# Side-chain swaps in a minibinder against an L,D-TPase domain protein

The target was an L,D-TPase catalytic domain-containing protein from Hyphomicrobiales.

Target sequence: MNILVRGKPGASTGTLTFGAKTIPCALGRSGIISDSEKREGDGATPAGTWPLRRILYRQDRLNKPITDLVTMPIGPTDGWCDDPSDALYNKPTELPYSASAENLWREDELYNVCVILGHNDEPVMPHKGSAIFFHVAKERGGRLCATEGCVAIPQNTILRILTSCGPGTTMRIELQK

Starting minibinder sequence: MDFDKYQKKYRKYGKLGTILLWALWRIEEAIAQGKSEKRLRKYYKIAEKIAKKIPELKPILEEAKKLYGEELKKVM

Predicted complex (target, then binder):
């Protein structure tokens, strides 16, 4: 069973469908764009079909997710490189790092569970985007806040979906016309 | 090592308990991937520092030493 994500042009909120259920999801602040147009820092969610590679989670905050996906704990020195010129662009790093890298050990709850998607990773192409994950949504006033390109939904919903995910599960992201 | 067994037990020691478990998990991962002694030393020192602060965590560090003793001798 696979995940379907859809959004209208320019919309930073879309829908996520898994099985018979469809729910709102957060998208990048620039909405869904074609993968050929995706660039680092553009705030957009790339259309395409992306495998679910593995899960990262905060083992200090929640029990290990129930899933057939490879699951790994996040720790205080775990980073993710977003410098397009670096040899580890769009790959895990150890902080402190010599190039720009995101700290995965966040103070907020966004990476309490974080699914690594197979976007721009085999092979990695410079400038084509990095750190496009499927993670916990930030909510404000009952609304989902836009991401910088990731797909996001409430934590308990991700955890429920993950119980049916394993090797070969994909997320299809498509622009709704 | 059965990290799931220890996660709930050691969460009562706060973030330091779970950081120690994470460091041991990184050691196991590094050994499986054939990573450098520098990486093993980094994570071992993190685990050792925490176990010195919280003696109740020493048994899990000693278990790791027994399981990975050959690889850890180089960084101990």
């Amino acid at each position: 069973m696979n995940i379907l994500v859809r959004g209208k042009p320019g919309a930073s909120t879309g829908t996520l469908t898994f099985g018979a259920k469809t729910i709102p999801c957060a998208l990048g602040r620039s909405g869904i764009i074609s993968d050929s147009e995706k660039r680092e820092g553009d705030g957009a969610t790339p259309a395409g079909t992306w495998p679910l590679r593995r899960i990262l989670y905060r083992q200090d905050r929640l029990n290990k997710p129930i899933t057939d996906l490879v699951t790994m704990p996040i720790g205080p020195t775990d980073g993710w490189c977003d410098d397009p010129s670096d040899a580890l662009y769009n790959k895990p790093t150890e902080l402190p790092y010599s190039a720009s890298a995101e700290n995965l050990w966040r103070e907020d709850e966004l990476y309490n569970v974080c699914v690594i998607l197979g976007h721009n990773d085999e092979p990695v192409m410079p400038h084509k985007g990095s750190a496009i994950f499927f993670h916990v949504a930030k909510e404000r006033g009952g609304r989902l806040c836009a991401t910088e390109g990731c797909v996001a939904i409430p934590q308990n919903t991700i955890l429920r979906i993950l119980t049916s995910c394993g090797p070969g599960t994909t997320m299809r992201i498509e622009l709704q016309k | 090592m059965d990290f799931d067994k220890y996660q709930k037990k050691y969460r009562k020691y706060g973030k330091l308990g779970t950081i120690l478990l994470w460091a041991l998990w990184r050691i196991e991962e590094a050994i499986a991937q054939g990573k450098s002694e520098k990486r093993l030393r980094k994570y071992y020192k993190i685990a050792e520092k925490i176990a010195k602060k919280i003696p109740e965590l020493k048994p899990i560090l000693e278990e790791a030493k027994k399981l990975y003793g050959e690889e850890l001798k180089k960084v101990m």

All complexes described here were modeled, and their binding outcomes were predicted rather than measured.

## Step 1: D to E at position 4

Binder D4, in helix 1, formed a salt bridge with target K64. Swapping it for E was predicted to impair binding, and the starting design remained the baseline. The variant had no reliable placement on the target. Since the charge was unchanged, side-chain length may have mattered.

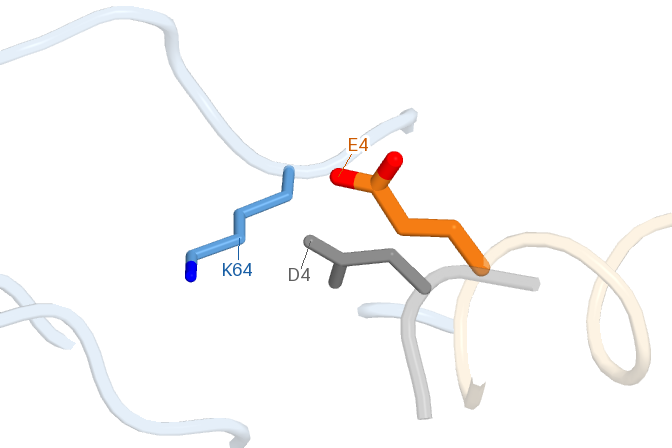
D to E at position 4 near K64, with the old side chain gray, the new one orange and target residues blue. Throughout, dashed lines are the polar contacts of just the one model drawn; only those that persist from model to model count as bonds in the text.

## Step 2: Q to K at position 33

Binder Q33, in helix 2, had no consistent contact with the target. The swap to K was predicted to be tolerated, with little change, and was not adopted. K33 also stayed clear of the interface, which probably explained the indifference.

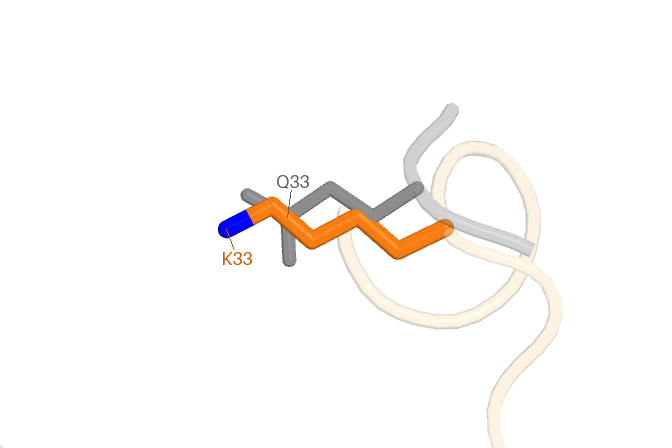
Q to K at position 33, with no target residue near enough to draw.

## Step 3: W to S at position 25

Binder W25, in helix 2, lay against target M72 and P73. S was predicted to be severely damaging and was discarded. The modeled binding mode became uncertain, plausibly because a small polar side chain could not cover this nonpolar patch.

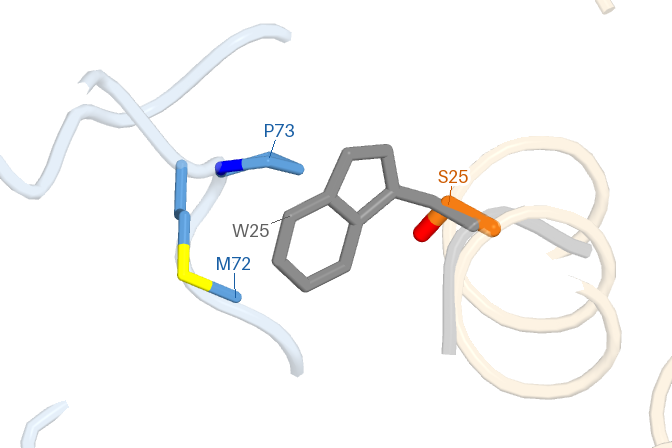
W to S at position 25 beside target M72 and P73.

## Step 4: Y to L at position 43

Binder Y43, in helix 3, rested on target E94 and hydrogen-bonded to it. The L variant underperformed badly in silico and was dropped. No dependable arrangement emerged, perhaps because leucine lacked both the ring and the hydroxyl that had engaged the glutamate.

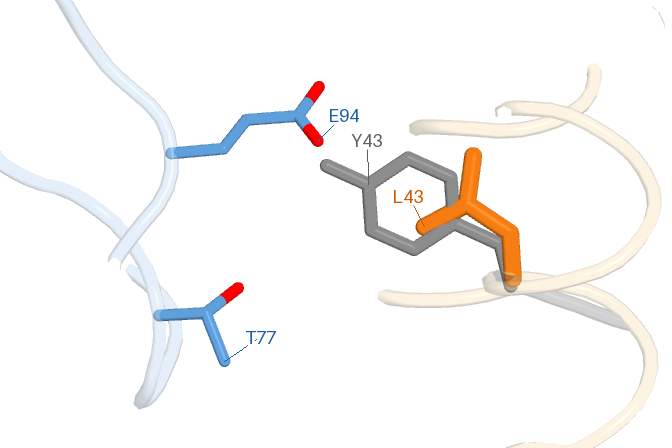
Y to L at position 43, overlaid on the earlier pose, with target T77 and E94.

## Step 5: T to E at position 18

Binder T18, in helix 2, touched target Q59 and D60, and its backbone hydrogen-bonded to Q59. The predicted effect of E was strongly negative, so T stayed. The complex was poorly defined, and a longer, acidic side chain may have crowded this spot and repelled D60.

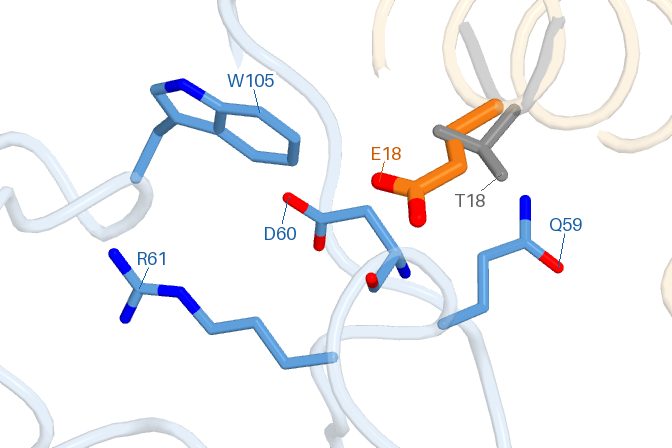
T to E at position 18, overlaid on the earlier pose, with target Q59, D60, R61 and W105.

## Step 6: R to L at position 39

Binder R39, in helix 3, lay against target E94 and formed a salt bridge with it. The swap to L was predicted to improve binding and became the baseline. L39 still leaned on E94. Binder K42 gained packing against E94, as did D4 against target K64, while binder W22 stopped packing against target D78. The arginine's charge may have been dispensable because K42 already paired with E94.

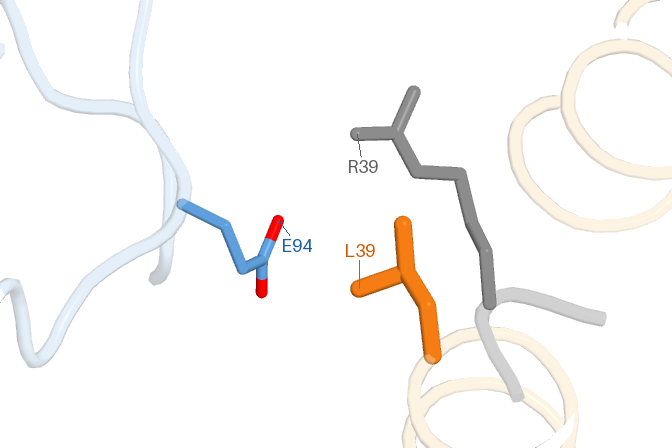
R to L at position 39 beside target E94.

## Step 7: Y to K at position 43

Binder Y43 retained its hydrogen bond and close contact with target E94. K was predicted to impair binding greatly and was rejected. The variant could not be placed with confidence, suggesting that a complementary charge was no substitute for tyrosine's rigid ring and hydroxyl.

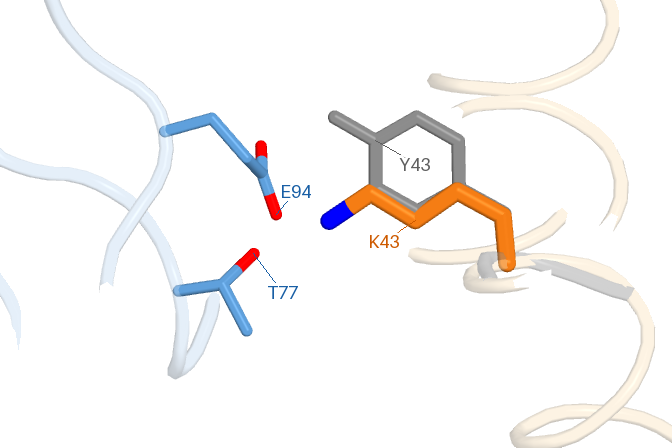
Y to K at position 43, overlaid on the earlier pose, with target T77 and E94.

## Step 8: R to L at position 11

Binder R11, in helix 1, hydrogen-bonded to target N63 and to the backbone of Q59 and L62. The L variant fell far below the baseline in silico and was set aside. Its placement was unreliable, probably because a hydrocarbon side chain could donate no hydrogen bonds to this loop.

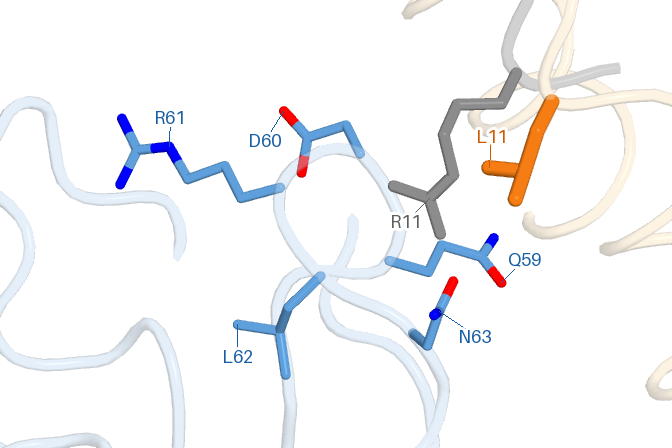
R to L at position 11 beside the target loop from Q59 to N63.

## Step 9: L to A at position 39

Binder L39 sat against target E94. Trimming it to A was predicted to be highly damaging, so L was kept. A39 only grazed E94, and binder D4 lost its packing against target K64. A methyl group was probably too short to sustain the contact that R and L had made.

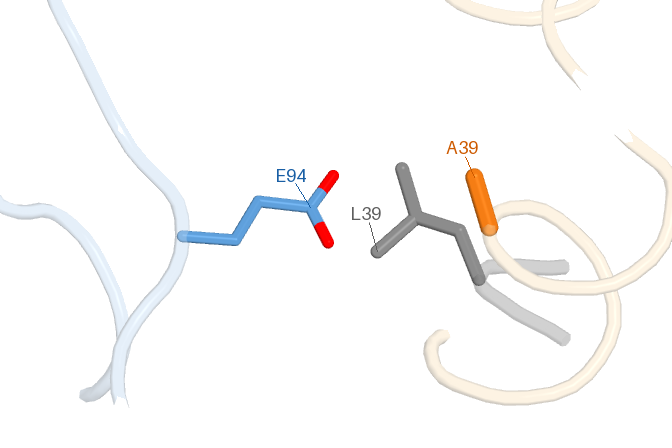
L to A at position 39 beside target E94.

## Step 10: R to N at position 11

Binder R11 still hydrogen-bonded to target Q59, L62 and N63. For N, the predicted effect was sharply negative, and the baseline stood. No convincing complex resulted. Asparagine could donate hydrogen bonds, but likely lacked the reach.

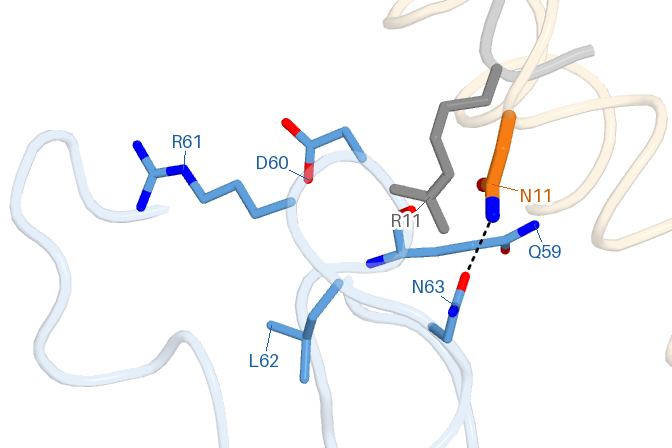
R to N at position 11 beside target residues Q59 to N63.

## Step 11: L to F at position 39

Binder L39 was in contact with target E94. The F variant underperformed by a wide margin in silico and was dropped. Its binding mode was unresolved. Taken with the alanine result, this suggested that the site needed some length but could not fit a broad, rigid ring.

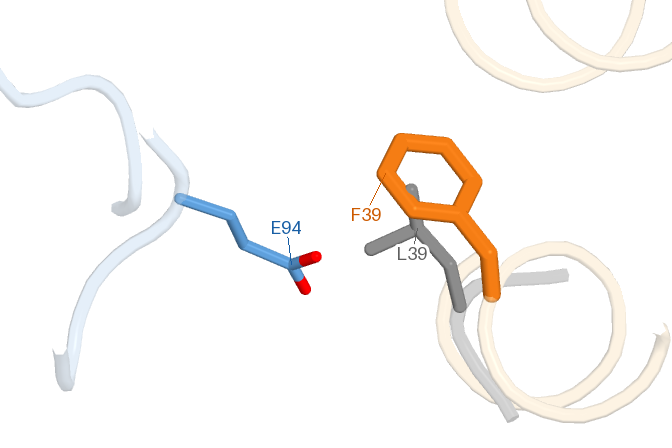
L to F at position 39 beside target E94.

## Step 12: Q to L at position 7

Binder Q7, in helix 1, touched target Q59 and hydrogen-bonded to Y57 and the L62 backbone. L was predicted to be advantageous and entered the baseline. L7 kept only the packing against Q59. Binder R11 also lost its hydrogen bond to target N63, and D4 its packing against K64. These losses did not explain the gain, although leucine's preference for helices may have contributed.

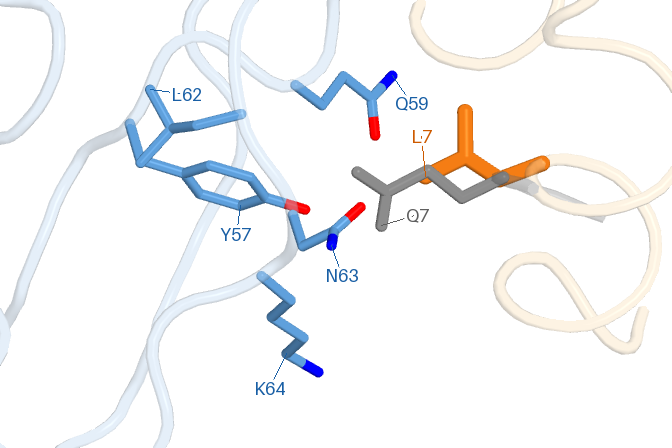
Q to L at position 7 among target Y57, Q59, L62, N63 and K64.

## Step 13: D to E at position 4

This swap was repeated in the current baseline, where binder D4 only brushed target K64. It was predicted to impair binding severely and was not retained. The variant again lacked a trustworthy placement, a penalty that so faint a contact did not readily explain.

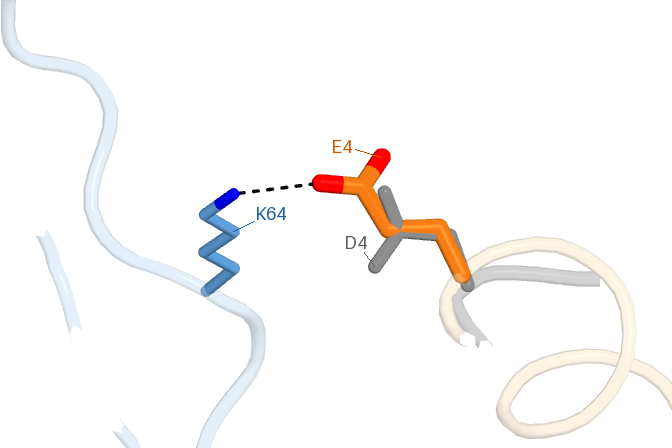
D to E at position 4 in the later design, near target K64.

## Step 14: R to K at position 11

Binder R11 now hydrogen-bonded to the backbone of target Q59. The predicted effect of K was strongly negative, and R stayed. Despite the conserved charge, the complex was ill defined, pointing to a need for arginine's long reach and flat, hydrogen-donating guanidinium group.

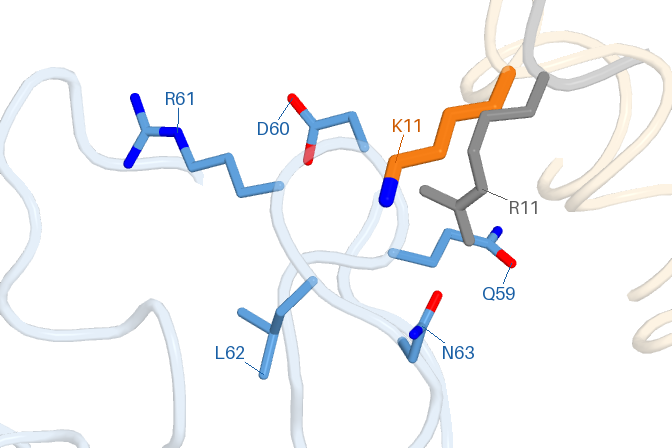
R to K at position 11 facing target residues Q59 to N63.

## Step 15: W to I at position 25

Binder W25 covered target M72 and P73. I was predicted to be tolerated, performing about as well as the baseline, and was not carried forward. I25 touched P73 but not M72, while binder R26 gained a hydrogen bond to the P73 backbone. Given the serine result, nonpolar contact with P73 seemed more important than aromaticity.

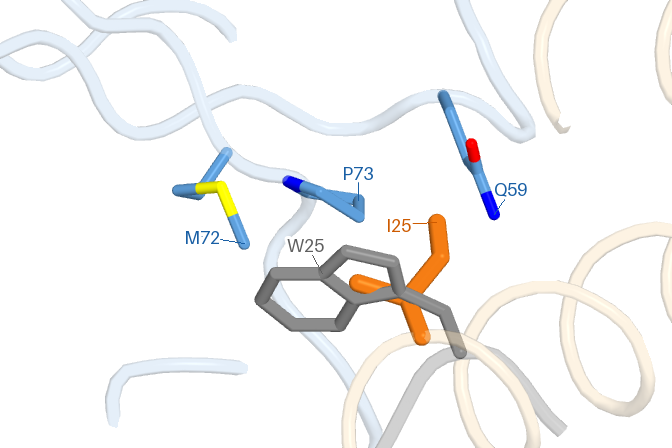
W to I at position 25 with target Q59, M72 and P73.

## Step 16: K to Y at position 15

Binder K15, in helix 2, lay against target W105 and close to the similarly charged R58. Y was predicted to be very damaging and was rejected. The variant found no credible binding mode. Any relief of repulsion may have been outweighed by the difficulty of fitting a ring beside W105.

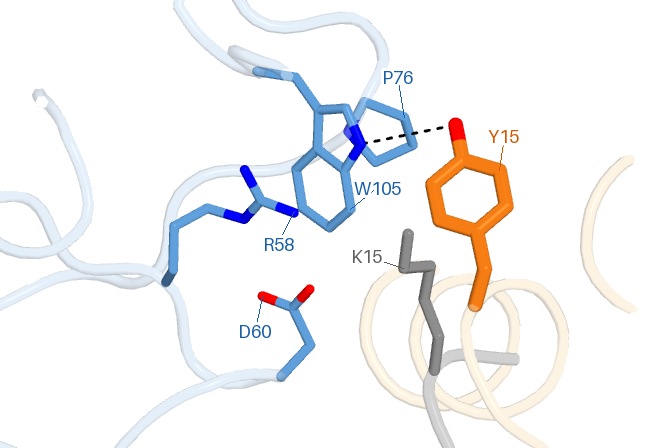
K to Y at position 15 among target R58, D60, P76 and W105.

## Step 17: R to H at position 11

Binder R11 donated a hydrogen bond to the target Q59 backbone. The H variant greatly underperformed in silico, leaving the baseline unchanged. Its position on the target was uncertain. Like L, N and K, histidine apparently could not match arginine's combination of length and hydrogen-bond geometry.

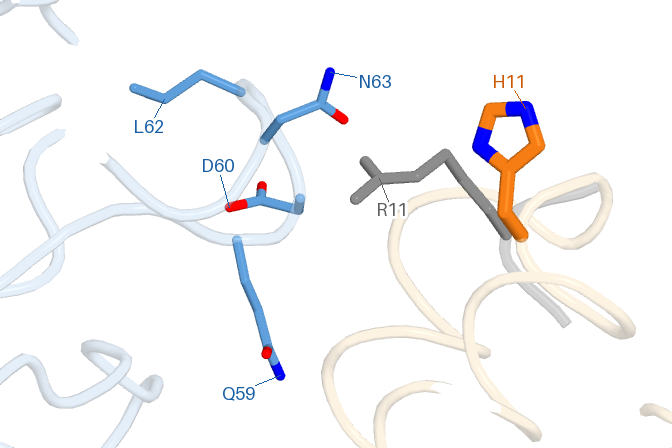
R to H at position 11, overlaid on the earlier pose, with target Q59, D60, L62 and N63.

## Step 18: T to G at position 18

Binder T18 touched target D60 and made a backbone hydrogen bond to Q59. The G variant outperformed the baseline in silico and replaced it. G18 preserved the backbone bond. Binder W22 gained contact with target I74 and a hydrogen bond to D78, and binder K15 no longer sat close to target R58. Removing the side chain may have let helix 2 settle more snugly, consistent with the penalty for the larger E.

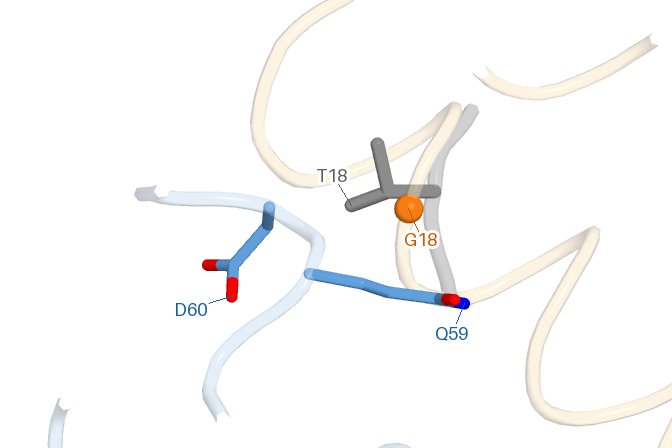
T to G at position 18 beside target Q59 and D60.

## The final design and the target's preferences

The best design combined R to L at position 39, Q to L at position 7 and T to G at position 18. It was predicted to bind far better than the starting design, with a confidently modeled interface.

Final sequence: MDFDKYLKKYRKYGKLGGILLWALWRIEEAIAQGKSEKLLRKYYKIAEKIAKKIPELKPILEEAKKLYGEELKKVM

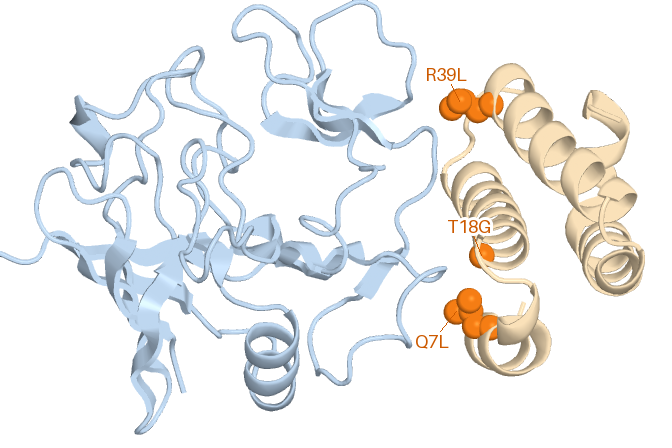
The final complex, with the target pale blue, the binder pale orange and the changed side chains as orange spheres.

Along the target stretch from Q59 to K64, the predictions favored binder R11, which in the final model again hydrogen-bonded to Q59, L62 and N63. They also favored nonpolar L7 against Q59, the short acid D4 paired with K64, and G18, whose backbone bonded to Q59.

Target M72 to D78 met helix 2, where position 25 favored a sizable nonpolar residue, W or I. Binder W22 spanned target P73 to D78, I19 touched P76 and W105, and R26 paired with D78, although none of these was varied. Binder K15 was preferred over Y beside W105. Around target E94, the predictions favored medium-sized, aliphatic L39 and hydrogen-bonding Y43, alongside a salt bridge from the untested K42.

The predictions argued against replacing R11 or Y43, even with a positively charged lysine, and against E at position 4 or 18, a small polar residue at 25, a ring at 15, and either a very small or an aromatic side chain at 39.